The target is a type II toxin-antitoxin system RelE/ParE family toxin from Clostridia.

Target sequence: MDELQIVYTTEAMQDILAISDYYFDKVGESAALRAVDALQNHIDKLMRFPRMGEEHPDEYLKALNFRKLVHDNHIVIYRVDTEKVIIERIVWASSNYPELFQQGTPAL

Starting nanobody, numbered sequentially along the chain: EVQLVESGGGLVQPGRSLTLSCAASGFTFSKYSMGWYRQAPGKQRELVAAIRFSITLYADSVKGRFTISRDNAKNSIYLQMNSLRPEDTALYYCAAWGYNLPKDYWGQGTQVTVSS

Folding the sequences together gives this model.
């Protein structure tokens, strides 16, 4: 079976933990655990369906081959390599997240 | 005063194991994200393993080899490092962060060297 490996960047792992903190503060531990589990299960589908997320509509992110997967109130920003799906960031859908990639990100 | 103190580093041969410990004082670990970062010379600091409640996260390079755990009674976290490789050579830092912390807290680091 041709399953790609899911790889989380340091930044993406930190984003998961920030999401956990948000749900813990607003609801509680059970909600935080369920939210992270649901998010990771959705991301894991990219192992077999790496193109299920759409090409990112922002021209800069699209030029970097970034795709987005919408999960509840969050957007998973990722790219597909030959053998890997690289999870770059996990951001709130309401945020100005494209700005995160334009600071210090190479044009290439 | 918040303090994080690492221990357990050393020089080991490839394929061997080490356990790192991090003891906290000045706050309770169980309310925050805790983890281990590492930095090799000339490289960026990277998150190796993190724990928040029962959520554990690992860098891809250490999955299946490293295990993070927490002992709330001792206000400590641990990193069990099995099947060590030369590329695991780095200064390992304990860190604490979270929504209600005013800043990230860092230990002084403990050196792990994996060499023949």

All structures and binding effects described here are computed predictions, not experimental measurements.

Q: Round 1 makes the mutation Phe53→Val in the nanobody's CDR2. Is the predicted binding stronger, weaker or unchanged?

A: Weaker. Phe53 rests against the target's Phe24 and Glu29. With valine, no reliable binding pose emerges, so there are no new contacts to explain the loss. The starting nanobody remains the working design.

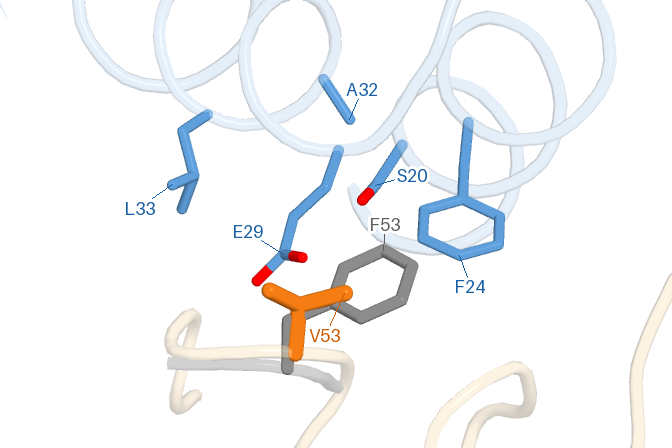
Phe53→Val near target Phe24 and Glu29, with the old side chain gray, the new one orange and target residues blue. Dashes in these pictures mark polar contacts in a single prediction; only those that persist from model to model count as bonds in the text.

Q: In round 2, is Phe53→Ser favourable or unfavourable for binding?

A: Strongly favourable, in the prediction. Serine still touches target Phe24 and adds a hydrogen bond to Glu29, suggesting that a small polar group suits this acidic neighbour. Elsewhere, binder Ser33 gains a hydrogen bond to target Asp21, and binder Leu47 and Ala50 meet target Leu17, while some contacts with target Gln5, Thr10 and Val36 lapse. Ser53 joins the working design.

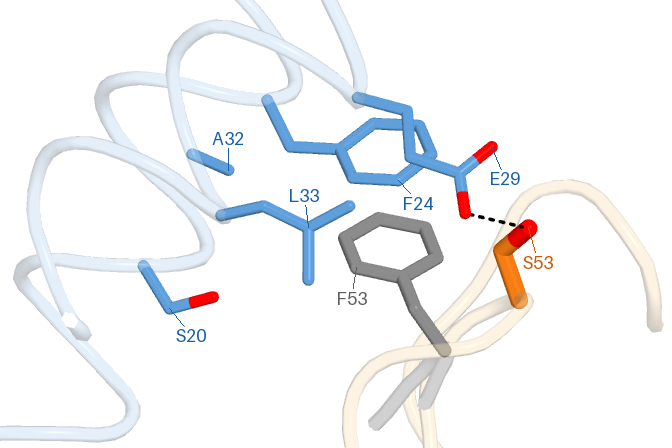
Phe53→Ser beside target Phe24 and Glu29.

Q: For round 3's Ser33→Phe, in CDR1, which way does predicted binding move?

A: Downward. The ring lies against target Leu17, Ser20 and Asp21, but both Ser33 and Trp97 of the binder give up hydrogen bonds to Asp21. Added bulk probably compensates poorly for depriving that carboxylate of polar partners. Ser33 stays.

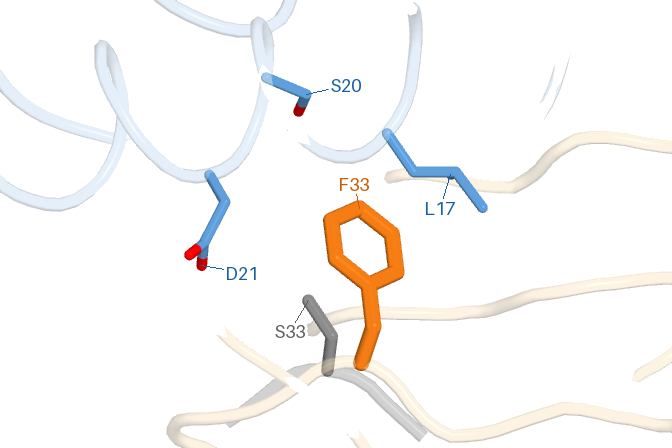
Ser33→Phe with target Leu17, Ser20 and Asp21.

Q: Where does round 4's Ser53→Ile + Leu57→Ala belong: stronger binder, weaker binder or no change?

A: A much weaker binder is predicted, with no dependable pose. Isoleucine cannot make serine's hydrogen bond to target Glu29, and alanine removes most of a CDR2 side chain that covered target Met13, Ile16 and Leu17. Either loss could matter, and neither mutation is kept.

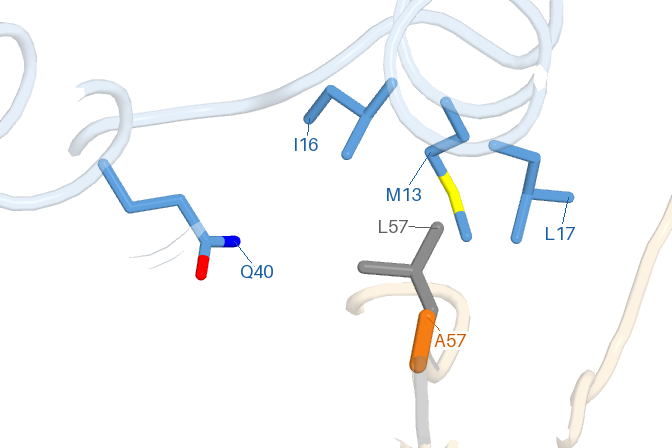
Leu57→Ala laid onto the earlier pose, near target Met13, Ile16 and Leu17.

Q: Would you call round 5's Trp97→Leu, in CDR3, favourable or unfavourable?

A: Favourable for modelled binding. Tryptophan lay against target Leu17 and hydrogen-bonded to Asp21, whereas leucine only grazes Leu17. Binder Leu47 also loses touch with that residue. These lost contacts do not explain the improvement, but Leu97 enters the working design alongside Ser53.

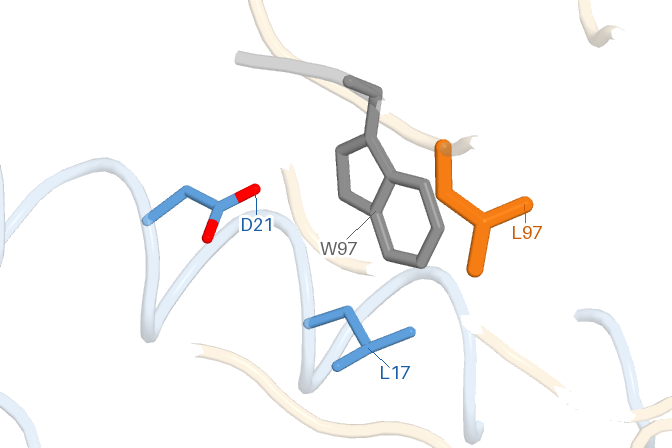
Trp97→Leu beside target Leu17 and Asp21.

Q: Round 6 repeats Ser33→Phe, now with Leu97 present. In which direction does binding change, if any?

A: Downward again, as computed. The same hydrogen bond to target Asp21 is traded for ring contacts with Leu17, Ser20 and Asp21. The penalty therefore does not seem to depend on having Trp97 in the binder.

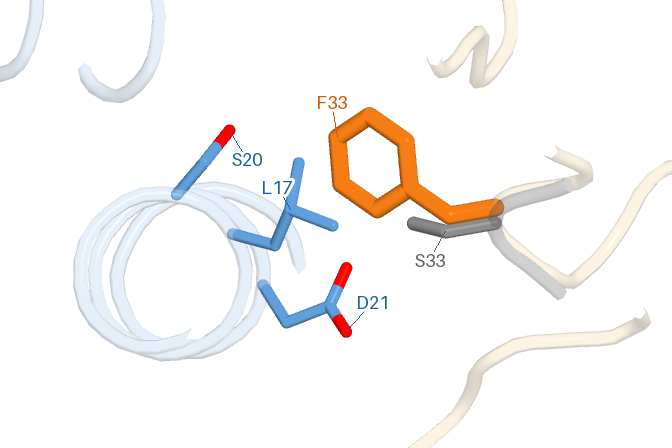
Ser33→Phe among target Leu17, Ser20 and Asp21.

Q: Does round 7's Arg52→Ile, in CDR2, give a stronger binder, a weaker one or no change?

A: A far weaker one is expected. Arginine forms salt bridges with target Asp21 and Asp25 and leans on Phe24. The isoleucine variant has no trustworthy pose, plausibly because it lacks both the charge and the reach to engage that acidic patch. Arg52 stays.

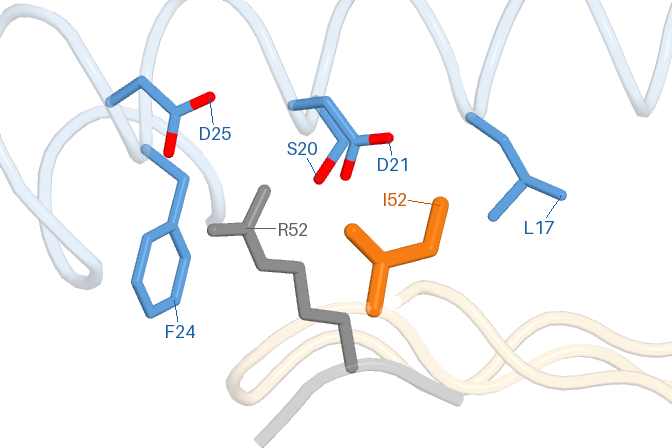
Arg52→Ile laid onto the earlier pose, near target Asp21, Phe24 and Asp25.

Q: Is round 8's Ser33→Lys + Leu57→Ile favourable or unfavourable for binding?

A: Very unfavourable, by prediction. Lysine turns the hydrogen bond with target Asp21 into a salt bridge, while isoleucine keeps target Ile16 and Leu17 but loses Met13. Crowding by lysine or poorer hydrophobic coverage could be responsible. A new salt bridge is no guarantee of a gain, and the pair is dropped.

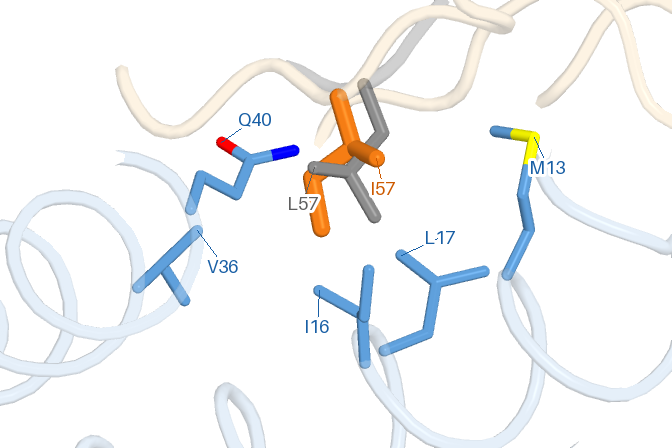
Leu57→Ile with target Met13, Ile16 and Leu17.

Q: For Ala50→Asp in CDR2, round 9, what is the direction of any change?

A: Downward: modelled binding deteriorates. Both side chains touch target Leu17, but aspartate puts a charge against that hydrocarbon, probably shedding water without gaining a polar partner. Ala50 remains.

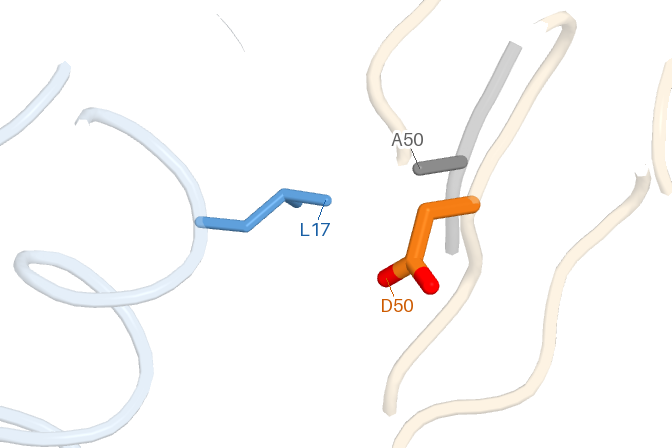
Ala50→Asp next to target Leu17.

Q: How would you sort round 10's Ser54→Val, also in CDR2: stronger, weaker or unchanged?

A: Much weaker in predicted binding. Ser54 hydrogen-bonds to target Glu29 through both backbone and side chain, whereas the variant's pose is uncertain. Valine lacks the hydroxyl, and its branching close to the backbone may suit this loop poorly. It is not kept.

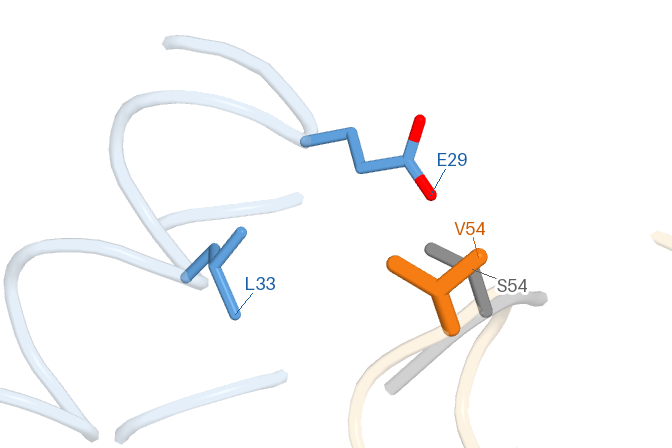
Ser54→Val near target Glu29 and Leu33.

Q: Round 11 combines Ile55→Tyr + Leu97→Tyr. Favourable or unfavourable?

A: Unfavourable, as modelled. Ile55, in CDR2, nestles among target Phe24, Glu29, Ala32 and Leu33, while tyrosine there meets Leu33 and Val36. Binder Tyr97 contacts target Leu17 and binder Tyr99 reaches target Lys26, but binder Ser54 loses its backbone hydrogen bond to target Glu29. The two mutations' effects cannot be separated, and both are dropped.

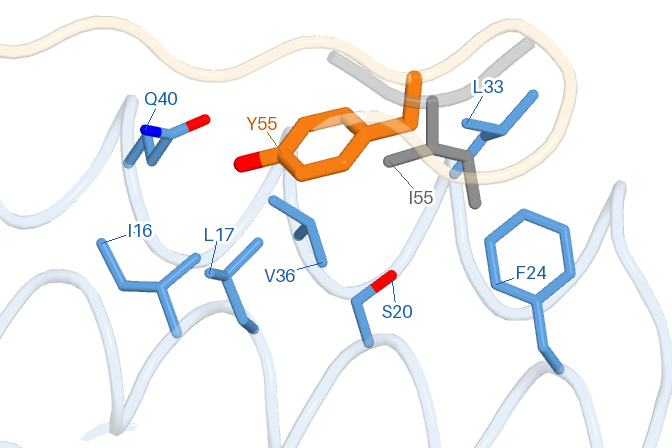
Ile55→Tyr with target Phe24, Leu33 and Val36.

Q: Which way, if any, does round 12's Ile55→Val move binding?

A: Downward, in the prediction. Of isoleucine's partners on the target, valine retains only Leu33. Being one carbon smaller, it probably fills this largely hydrophobic patch less well. Ile55 stays.

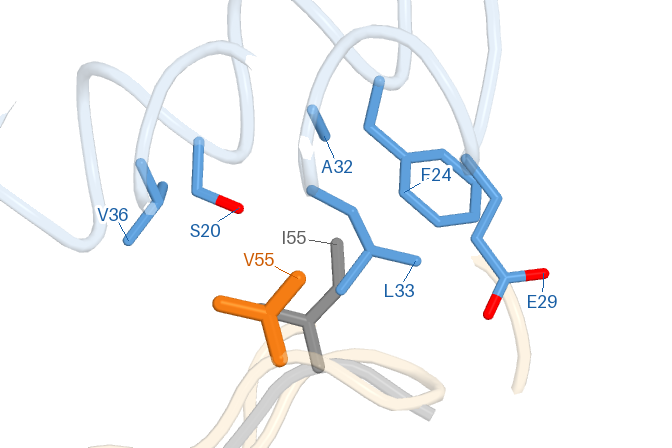
Ile55→Val near target Phe24, Glu29, Ala32 and Leu33.

Q: Is round 13's Tyr58→Lys + Leu97→Trp a stronger binder, a weaker binder or no different?

A: A weaker binder, as computed. Position 58, in CDR2, only brushes target Met13 either way, and tryptophan skims target Leu17 and Asp21. The binder's framework Leu47 loses its backbone hydrogen bond to target Thr10. Undoing round 5 may contribute, though lysine's share is unknown. Neither is adopted.

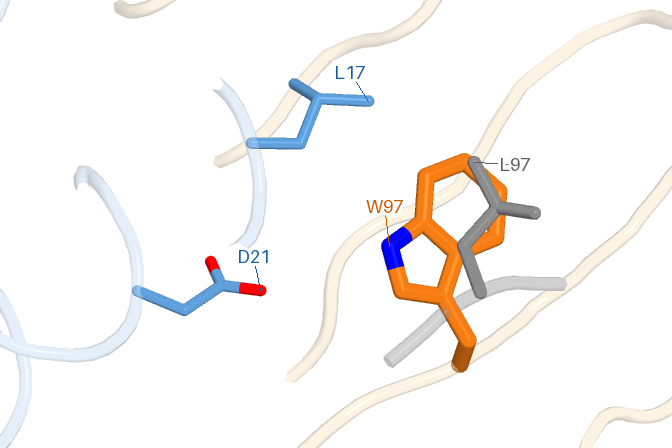
Leu97→Trp beside target Leu17 and Asp21.

Q: In round 14, is Ile55→Asn favourable or unfavourable?

A: Strongly unfavourable for predicted binding. Asparagine hydrogen-bonds to the backbone of target Glu29 and still touches Leu33, but leaves Phe24 and Ala32. The backbone bond from binder Leu47 to target Thr10 also goes. A polar contact apparently cannot replace the hydrophobic fit here.

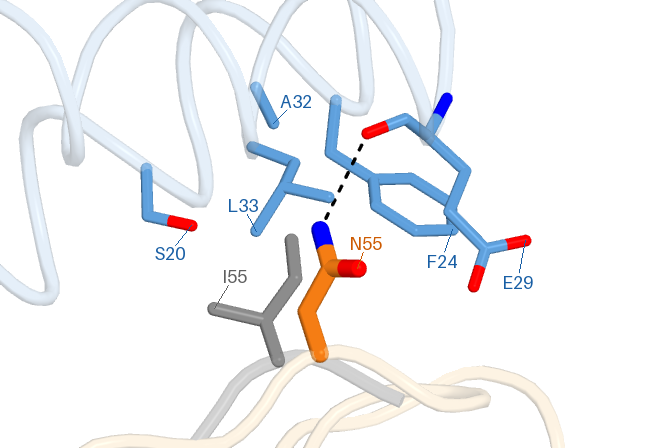
Ile55→Asn with target Phe24, Glu29 and Leu33.

Q: For round 15's Ile55→Leu, in what direction is binding expected to shift?

A: There is no clear shift. Leucine settles against target Leu33 and Val36, giving up Phe24, Glu29 and Ala32. An aliphatic side chain of this size may matter more than its exact partners. The working design keeps Ile55.

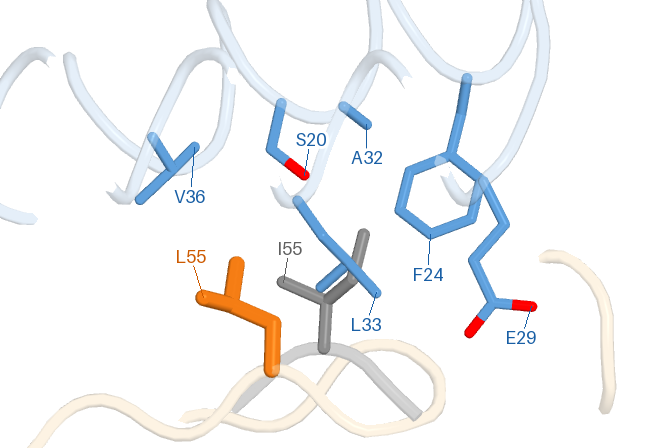
Ile55→Leu near target Phe24, Leu33 and Val36.

Q: Which bin takes round 16's Ile55→Asp: stronger, weaker or no change?

A: Far weaker, by prediction, and without a well-defined pose. Aspartate removes the hydrophobic surface that faced target Phe24, Ala32 and Leu33, and its charge may also repel target Glu29. It is discarded.

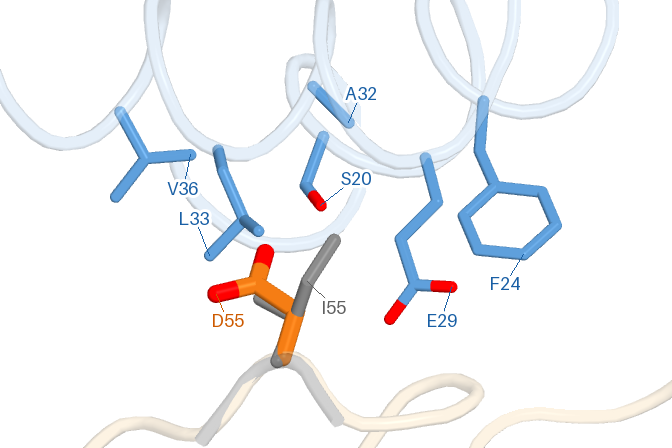
Ile55→Asp laid onto the earlier pose, near target Phe24, Glu29 and Leu33.

Q: Is Tyr99→Lys in CDR3, round 17, favourable or unfavourable?

A: Neither; it looks neutral in the model. Tyrosine only skirts target Asp21 and Asp25, and lysine scarcely reaches Asp25. A complementary charge presumably adds little without close contact. Tyr99 remains.

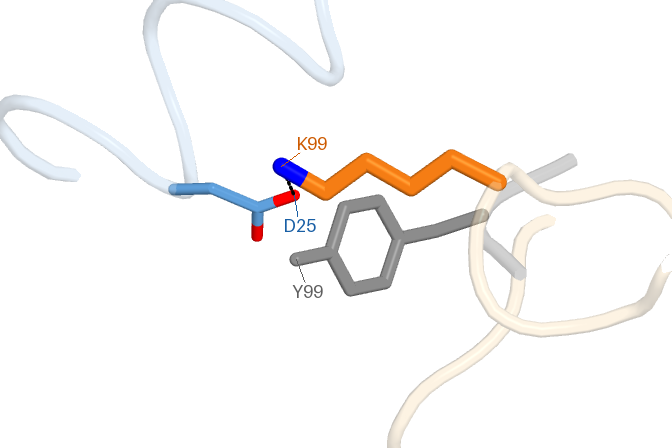
Tyr99→Lys beside target Asp25.

Q: For round 18's Ser54→Lys + Gly98→Arg, which way does binding go?

A: Upward: predicted binding improves. Lys54 exchanges the hydrogen bonds to target Glu29 for contact with Leu33. In CDR3, where glycine hardly touched target Asp21, Arg98 forms a salt bridge with target Asp25. Binder Tyr99 gains a backbone hydrogen bond to target Asp21, and binder Ile55 swaps target Phe24 for Val36. Fuller pairing with the acidic patch is a plausible cause, but neither mutation is tested alone. Both enter the working design.

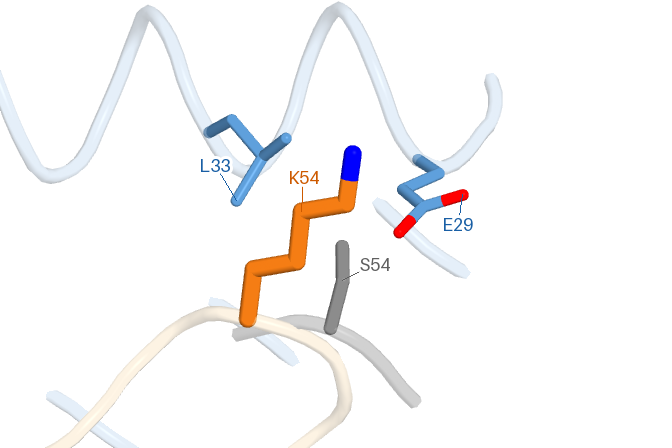
Ser54→Lys with target Glu29 and Leu33.

Q: Does round 19's Ser33→Tyr + Tyr99→Leu count as stronger, weaker or unchanged?

A: Much weaker in modelled binding. Tyr33 keeps contact with target Leu17 but hydrogen-bonds to Ser20 instead of Asp21. Leu99 retains target Ala18 while losing both the contact and the backbone bond with Asp21. Stripping two partners from that aspartate may explain the drop, though the blame cannot be divided. Neither mutation is kept.

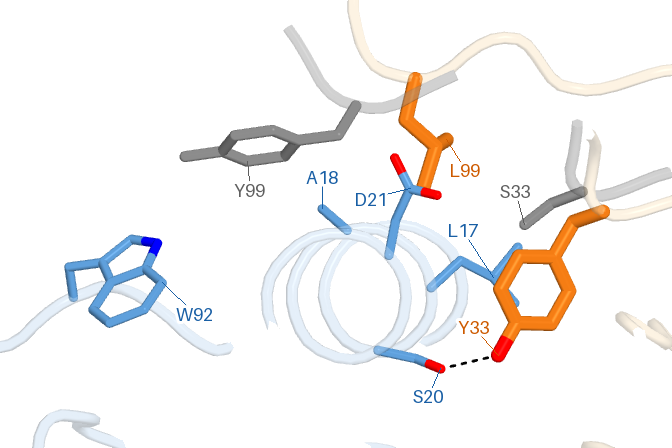
Ser33→Tyr + Tyr99→Leu with target Leu17, Ala18, Ser20 and Asp21.

The best design overall carries Phe53→Ser + Ser54→Lys + Trp97→Leu + Gly98→Arg. It has a confidently modelled interface and is predicted to bind far better than the starting nanobody.

Final sequence: EVQLVESGGGLVQPGRSLTLSCAASGFTFSKYSMGWYRQAPGKQRELVAAIRSKITLYADSVKGRFTISRDNAKNSIYLQMNSLRPEDTALYYCAALRYNLPKDYWGQGTQVTVSS

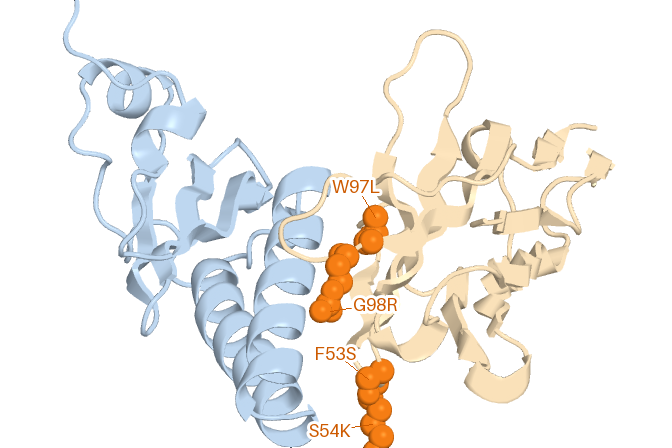
The final complex, with the target pale blue, the binder pale orange and side chains that differ from the start as orange spheres.

The predictions favour a binder that gives the acidic residues on this target's helices polar or positive partners. Target Asp21 takes a salt bridge from Arg52 and hydrogen bonds from the small Ser33 and the backbone of Tyr99. Target Asp25 pairs with Arg98, whose benefit is seen only together with Lys54. Beside target Phe24 and Glu29, the small, polar Ser53 brings the largest predicted gain.

The neighbouring hydrophobic surface favours aliphatic side chains: Leu57 over target Met13, Ile16 and Leu17, Ala50 against target Leu17, and isoleucine or leucine at 55 against target Leu33 and Val36. At binder position 97, leucine fares better than tryptophan despite making little contact. Framework Tyr37, Leu47 and Asp60 hydrogen-bond to target Gln14, Thr10 and Gln5 respectively, although no round varies them.

On the binder, the predictions argue against bulky residues at 33, aspartate at 50, losing Arg52, valine at 53 or 54, and smaller, polar or acidic residues at 55. Replacing Leu57 also looks risky, though that evidence comes only from paired mutations.